# Side-chain changes in a nanobody designed against a DUF4097 protein

The target was a DUF4097 domain-containing protein from Cystobacterineae.

Target sequence: MVKVPRDSSLEASSVNAPVKVSGVAGEQEVSVVAGDVSVKGSRGNLEVAAVSGNVELVPESLADTEVSTVSGNVKLKLPKGAGANVQFSSVGGTFNGRDVSLGSSSKKYGNGEHDVEVSTVGGALDVQSE

Starting nanobody, numbered sequentially along the chain: EVQLVESGGGLVQPGGSLRLSCAASGFTVSKRSLSWVRQAPGKGLEWIGRISSFGRIDYNPSLKSLVTISRDNSKNTLYLQMNSLRAEDTATYYCAKGLFARIGGILFMIGPFYWGQGTTVTVSS

Modelled complex:
Amino acid sequence: MVKVPRDSSLEASSVNAPVKVSGVAGEQEVSVVAGDVSVKGSRGNLEVAAVSGNVELVPESLADTEVSTVSGNVKLKLPKGAGANVQFSSVGGTFNGRDVSLGSSSKKYGNGEHDVEVSTVGGALDVQSE
Amino acid sequence: EVQLVESGGGLVQPGGSLRLSCAASGFTVSKRSLSWVRQAPGKGLEWIGRISSFGRIDYNPSLKSLVTISRDNSKNTLYLQMNSLRAEDTATYYCAKGLFARIGGILFMIGPFYWGQGTTVTVSS
């Protein structure tokens, strides 16, 4: 578990231990194999890679986001009023409960201001908006 | 749509230098992680290095002294500078956008989701 000053950037990695990051305003890069990732209160761009660990992102303000997994699932809780252009690519994953096979699916939230890209082999992306 | 177009390959003598370009469209290179990979004839893929969306560069340790990755955000273009080229550097070089996991300070590329067509480098007398 890592906590840093609000205005810093962060790099973190783990094989099996969970990575929990809270309140980081700068850019964050997090990589795991099996440990779960929780990033909350973020305001800067995010890059997350996970083999089988699950990823939960709860930004304070949304910024450009890139997530890649093999089988790990991704949950993104959009802050109220956030604009996102979400693109999901997978071999056999799901986006908000719908299968996406050997292709991509996209959905625009609000004004689409920020790019959110999630790529996976077989994981799920669930995007929660208010 | 996402497109990656490599260029700058060709024939070069051993000991020479070459700079490869990867022109991107459909996304902004400064906002995404990109890699260079290569495939020598009859061989599997070899990861060369990557630049993160934040500008941090990680190299394959066996190639680190021979290559430099850079980008020009105003041209939406990624570069691979190669020096002191050897015959074993003969390969098709690809720019790739895909899955990466950084574990224990080592970057693993599990598989690119988007590739360019490649540009071929031949190192020969």

All structures and outcomes described here were computed rather than measured, and real binding may differ from these predictions.

## 1. R50N

The R50N mutation in CDR2 decreased predicted affinity relative to the starting design, which remained the parent. Arg50 had formed salt bridges with Glu29 and Glu47 on the target's strands. Asparagine is shorter and uncharged, so it probably could not replace them, although the candidate's placement was too uncertain to show its contacts.

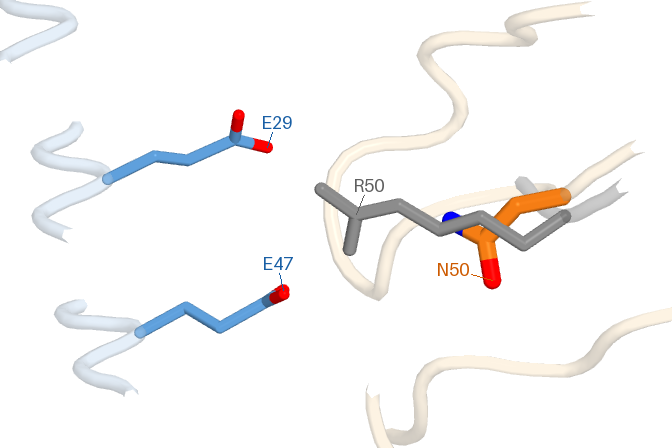
R50N, with the old side chain in gray, the new one in orange and target Glu29 and Glu47 in blue. Each close-up shows one of several predicted models, with close polar atoms joined by dashes; only those that persist from model to model count as bonds in the text.

## 2. F54Q

With F54Q, also in CDR2, the candidate came out about level in the prediction and was set aside. Phe54 had lain across target residues Glu27 to Glu29 and Asn45 to Glu47. Gln54 rested only against Glu27 and Glu29, but binder Ser52 gained a hydrogen bond to target Glu29, which may have offset the lost packing.

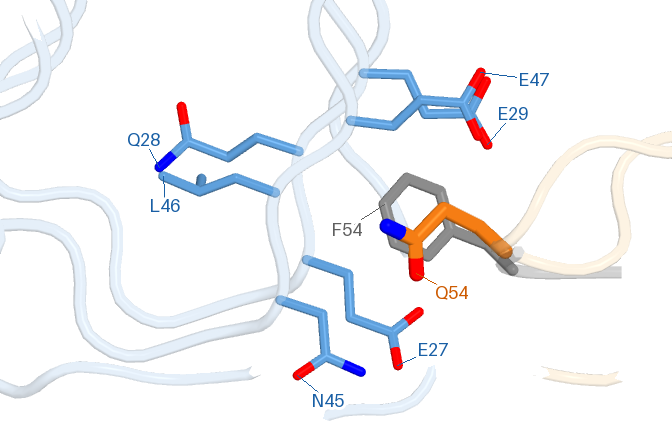
F54Q beside target residues Glu27 to Glu29 and Asn45 to Glu47.

## 3. F100L

The CDR3 mutation F100L left predicted affinity essentially unchanged and was not kept. Phe100 had made no lasting contact, and Leu100 only grazed target Glu29 and Ser31. Binder Leu99 gained packing against target Val67, and binder Arg102 a salt bridge to target Glu11, without evident benefit.

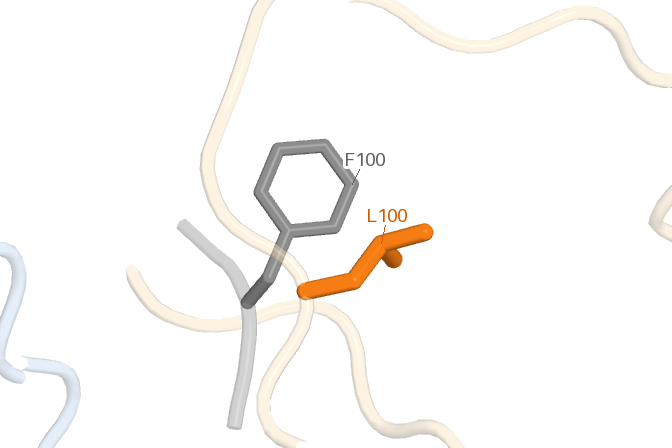
F100L, with no target residue near enough to be drawn.

## 4. R32H

The predicted effect of R32H in CDR1 was negative, and the parent was retained. Arg32 had rested against target Glu117 and formed a salt bridge with it. Histidine is shorter and mostly uncharged at neutral pH, making it a plausibly poorer partner for a carboxylate, but the candidate could not be positioned reliably enough to confirm this.

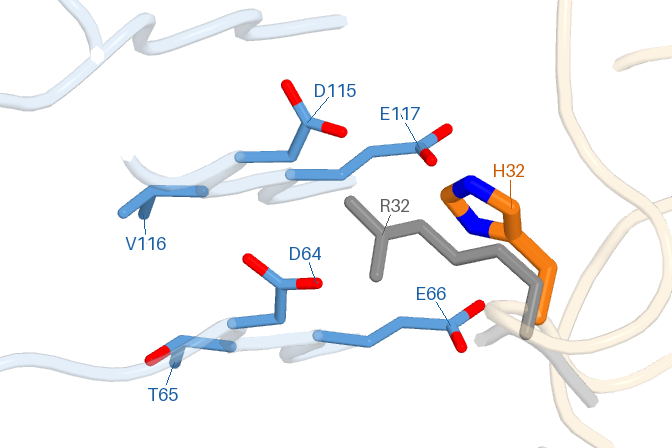
R32H near target residues Asp64 to Glu66 and Asp115 to Glu117.

## 5. A101L

Predicted affinity increased greatly with A101L in CDR3, and this candidate became the parent. Ala101 had scarcely reached target Ser31 and Ala49, whereas Leu101 packed against both. These small strand residues probably left room that a larger hydrophobic side chain could fill.

Elsewhere, binder Arg32 gained a hydrogen bond to target Gln87, and target Glu66 gained a hydrogen bond from binder Ser33 and a salt bridge from binder Lys97. Binder Ile103 lost its packing against target Val33.

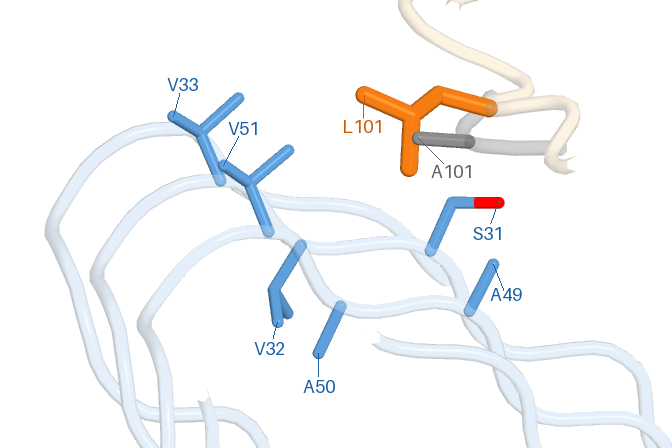
A101L beside target residues Ser31 to Val33 and Ala49 to Val51.

## 6. I106Q

The I106Q mutation was neutral in the prediction and was not carried forward. Neither isoleucine nor glutamine at this CDR3 position engaged the target consistently, which may explain why the change in polarity mattered little.

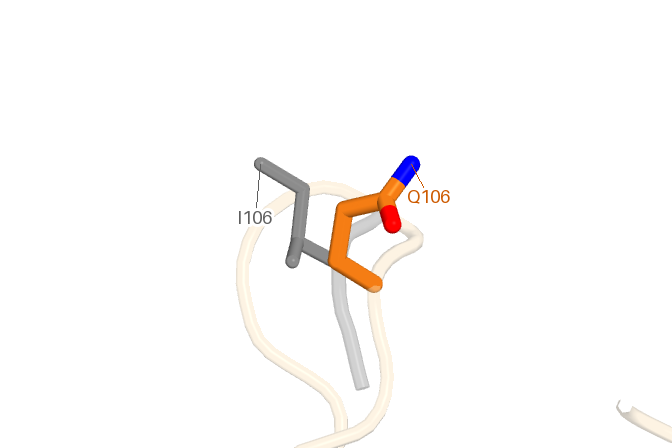
I106Q, with no target residue within drawing distance.

## 7. S52R and F54Y

The candidate combining S52R and F54Y in CDR2 came out far behind in the prediction and was discarded. Ser52 had only brushed target Glu47, while Arg52 packed against it and formed salt bridges with it and target Glu29. However, Tyr54 kept only target Asn45 from the broad patch under Phe54, and binder Ser53 lost its backbone and side-chain hydrogen bonds to Glu47. The bulkier pair may have displaced a well-seated loop, though neither mutation was tested alone.

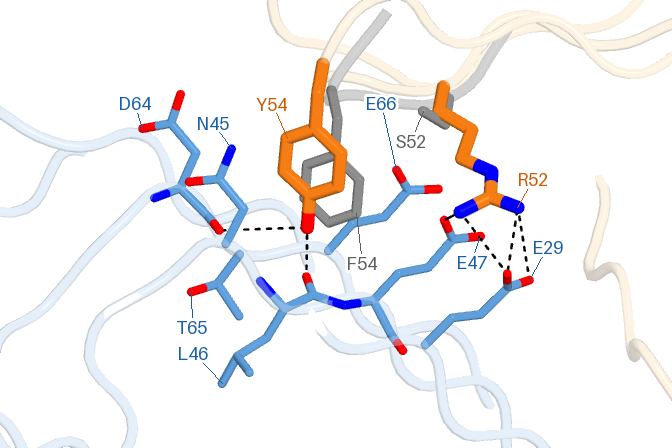
S52R and F54Y, with the parent laid onto the new pose, near target residues including Glu29, Asn45, Glu47 and Glu66.

## 8. K31N and I103A

Together, K31N in CDR1 and I103A in CDR3 sharply decreased predicted affinity, so neither was kept. Lys31 had lain against target Asp64 and Asp115, whereas Asn31 packed against and hydrogen-bonded to Asp115 alone. Ile103 had lightly touched target Ser13, Ser14 and Ser31, and Ala103 grazed only Ser13. Losing a positive charge beside acidic residues was a plausible cost, but it could not be separated from the loss of bulk in CDR3.

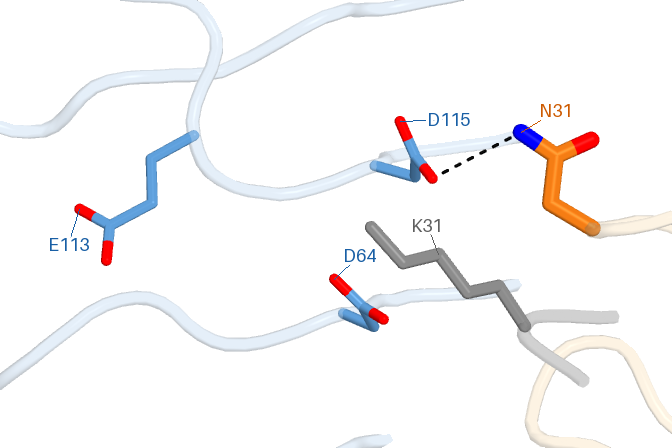
K31N with target Asp64, Glu113 and Asp115.

## 9. F108I

Predicted affinity held about steady with F108I, and the parent stayed in place. The mutation exchanged an aromatic CDR3 side chain for a branched aliphatic one, and neither had a stable contact with the target.

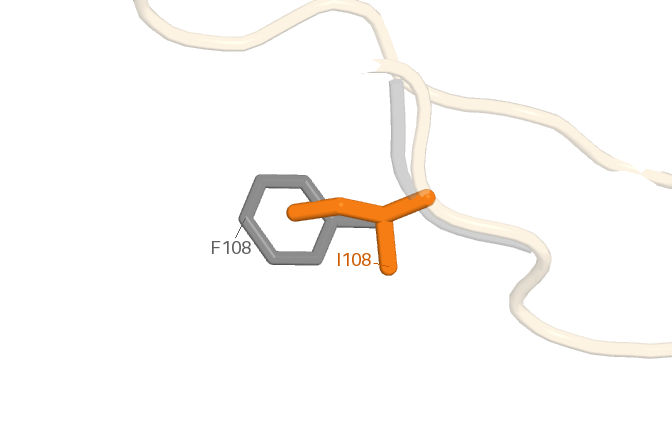
F108I, with no target residue close enough to appear.

## 10. F108I and M109F

Pairing F108I with M109F had a positive predicted effect, and both passed into the new parent. Neither CDR3 position made steady contact before or after. Binder Lys97 gained a hydrogen bond to target Ser68 and binder Ile103 settled against target Ser31, while binder Ser33 lost its side-chain hydrogen bond to target Glu66.

Since F108I alone had been neutral, the gain appeared to require M109F, by itself or with Ile108. An indirect effect on loop shape was possible, but the contacts did not establish a cause.

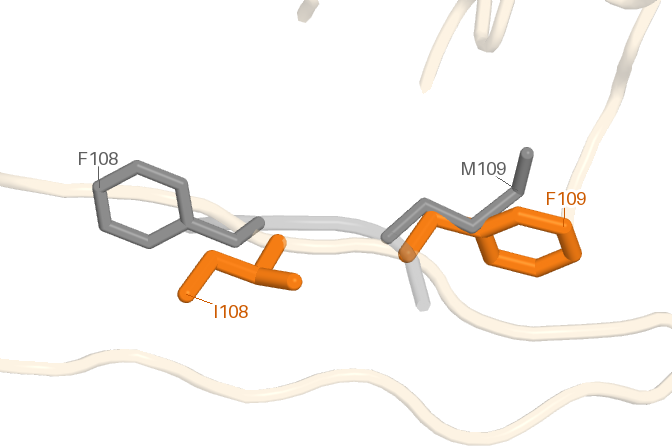
F108I and M109F, with no target residue in drawing range.

## 11. R32N

The R32N mutation caused a large decrease in predicted affinity and was rejected. In this parent, Arg32 had hydrogen-bonded to target Gln87, formed a salt bridge with Asp115 and rested against Glu117. Asn32 engaged only Glu117, through packing and a hydrogen bond.

Neighbouring contacts also shifted: binder Lys31 gained a salt bridge to target Asp115 but lost packing against Asp64, and binder Phe54 no longer packed against target Glu29. As with histidine, the result suggested a need for arginine's reach and charge.

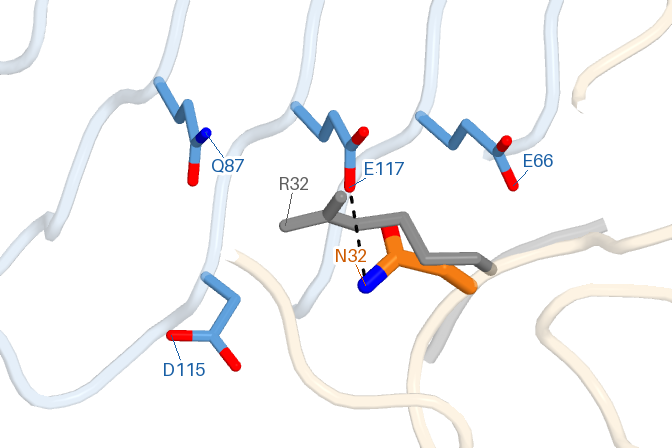
R32N among target Glu66, Gln87, Asp115 and Glu117.

## 12. R56K and R102H

The candidate carrying R56K in CDR2 and R102H in CDR3 finished about even in the prediction and was not adopted. Both arginines had formed salt bridges with target Glu11 and Glu29. Lys56 made no persistent contact, while His102 packed against and hydrogen-bonded to Glu29 and kept the backbone hydrogen bond to target Ser31. These salt bridges thus seemed replaceable, perhaps because new contacts compensated, including binder Phe113 against target Thr69.

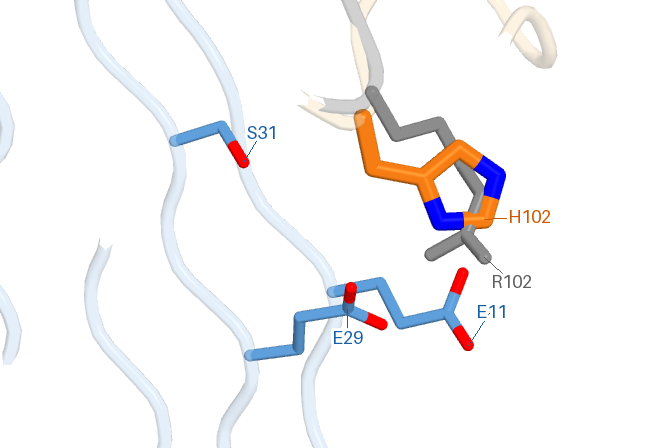
R102H with target Glu11, Glu29 and Ser31.

## 13. S33R and I103T

The predicted effect of S33R in CDR1 with I103T in CDR3 was strongly negative, and the parent stood. Arg33 kept the serine's backbone hydrogen bond to target Glu66 and added packing and salt bridges with Glu47 and Glu66. Binder Arg50, however, lost its own bridge to Glu47, suggesting that the arginines competed. Thr103 gave up the isoleucine's packing against target Ser31 and only skimmed Ser13, so either mutation could have contributed.

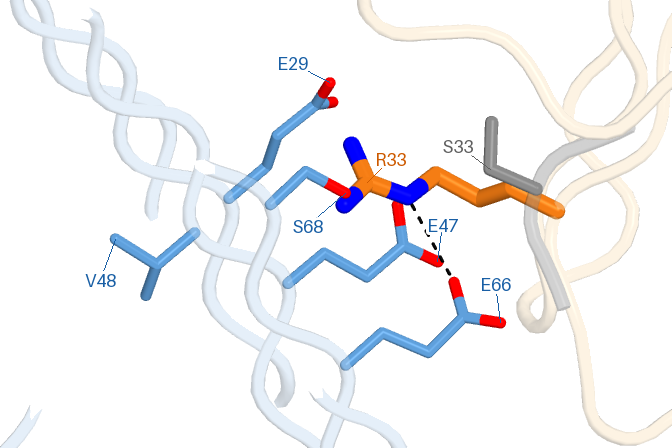
S33R near target Glu29, Glu47, Val48, Glu66 and Ser68.

## 14. R32Y

With R32Y, the candidate came out behind in the prediction and was dropped. Tyr32 lay against target Asp115 and Glu117 but lacked arginine's salt bridge to Asp115 and hydrogen bond to Gln87. Aromatic bulk apparently could not replace those polar interactions, even though binder Lys31 gained a salt bridge to Asp115.

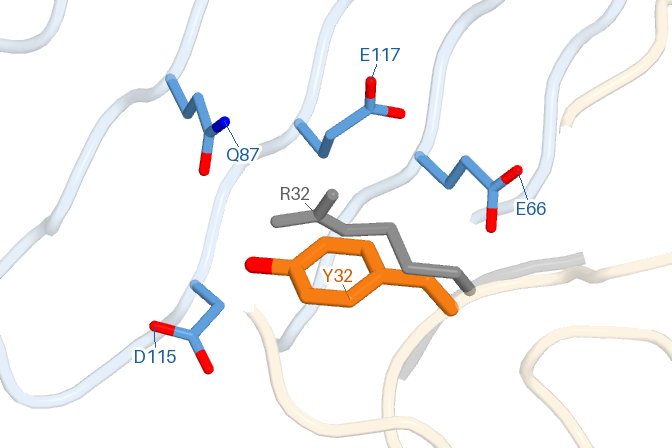
R32Y beside target Glu66, Gln87, Asp115 and Glu117.

## 15. P112L

The CDR3 mutation P112L increased predicted affinity and was carried into the parent. Neither residue contacted the target steadily, so the effect was probably indirect, perhaps through release of proline's backbone constraint.

Binder Arg32 gained a salt bridge to target Glu117, binder Ser33 a hydrogen bond to target Glu66, and binder Arg102 packing against target Glu29. In exchange, the binder lost the Lys31 salt bridge to target Asp64, the Lys97 hydrogen bond to target Ser68 and the Leu99 packing against target Thr69.

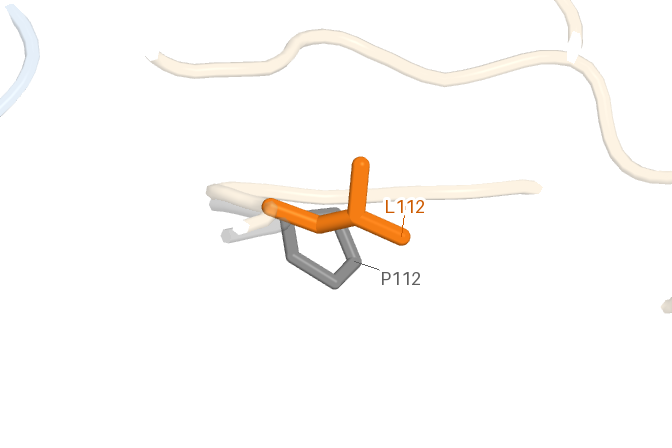
P112L, with no target residue near enough to be shown.

## 16. S53Y and F54S

Predicted affinity decreased when S53Y and F54S were combined in CDR2, and the pair was discarded. Tyr53 rested against target Asn45 and Glu66 but lost the serine's hydrogen bonds to Glu47. Ser54 merely grazed target Glu27, leaving most of the phenylalanine's patch uncovered. Binder Arg32 also lost its salt bridges to target Asp115 and Glu117. Moving the aromatic ring along the loop apparently did not preserve the fit, though each mutation's share was unresolved.

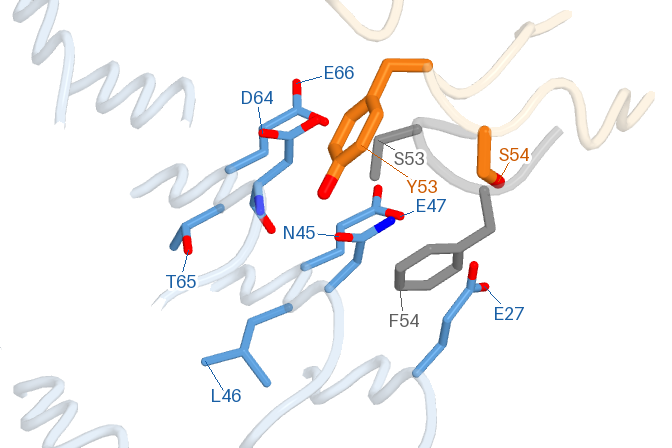
S53Y and F54S near target Glu27, Asn45 to Glu47 and Asp64 to Glu66.

## 17. G26Y

The G26Y mutation in CDR1 made no appreciable difference to predicted affinity and was not retained. Despite its size, tyrosine made only the same glancing contact with target Gln87 as glycine had. Binder Arg56 lost its salt bridge to target Glu29, again suggesting that this interaction was dispensable.

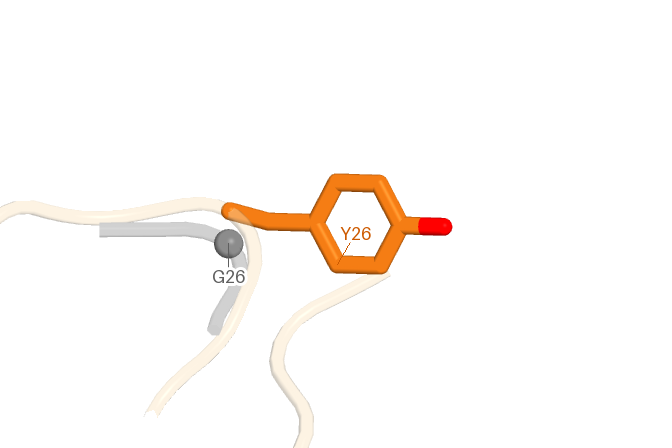
G26Y, with no target residue close enough to be drawn.

## 18. F113Y

The candidate with F113Y in CDR3 roughly matched the parent in the prediction and did not replace it. Both rings packed against target Ser68, Ser119 and Thr120. Tyr113 added a hydrogen bond to the backbone of target Thr69, whose benefit may have been cancelled by the cost of removing water from the hydroxyl.

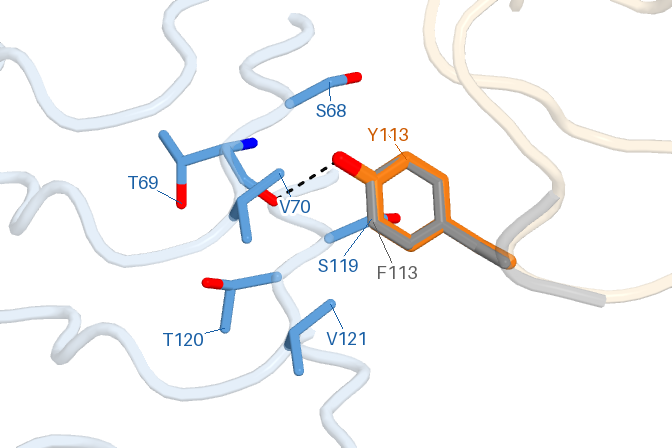
F113Y beside target residues Ser68 to Val70 and Ser119 to Val121.

## The final design and what the predictions favored

The best design was candidate 15, which carried A101L, F108I, M109F and P112L. It came out far ahead of the starting nanobody in the prediction, with a confidently modelled interface.

Final sequence: EVQLVESGGGLVQPGGSLRLSCAASGFTVSKRSLSWVRQAPGKGLEWIGRISSFGRIDYNPSLKSLVTISRDNSKNTLYLQMNSLRAEDTATYYCAKGLFLRIGGILIFIGLFYWGQGTTVTVSS

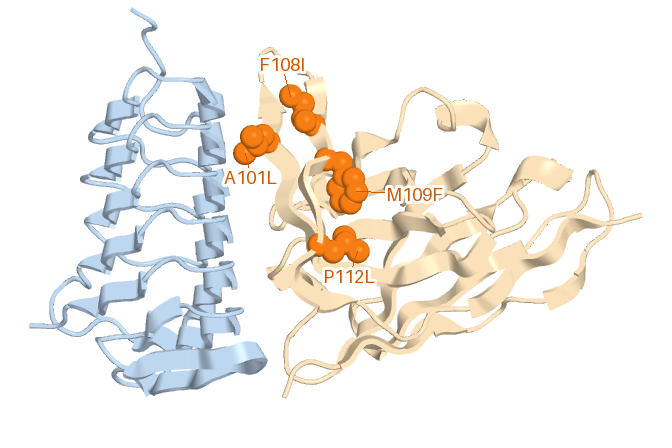
The final complex, with the target in pale blue, the binder in pale orange and side chains that differ from the start as orange spheres.

Against the target's acidic strands, the predictions favored long, positively charged side chains at particular binder positions. The clearest were Arg32, facing target Gln87, Asp115 and Glu117, and Arg50, facing target Glu29 and Glu47. Binder Lys31 and Lys97 also met acidic residues, but their contributions were not isolated, while Arg56 and Arg102 tolerated joint replacement by lysine and histidine.

Over the target's small residues, the predictions favored hydrophobic bulk, above all binder Leu101 against target Ser31 and Ala49. Binder Leu99 and an aromatic ring at position 113 extended the packing to target Ser68, Ser119 and Thr120. In CDR2, a small hydrogen-bonding Ser53 sat beside a broadly packed Phe54, for which glutamine was tolerated. Away from direct contact, Leu112 and the Ile108–Phe109 pair were preferred in CDR3.

The changes to avoid, according to the predictions, were replacing binder Arg32 or Arg50 and repeating the paired mutations that put bulky residues at Ser33, Ser52 or Ser53 or removed Lys31 along with Ile103. Added salt bridges were not enough when established contacts were lost with them.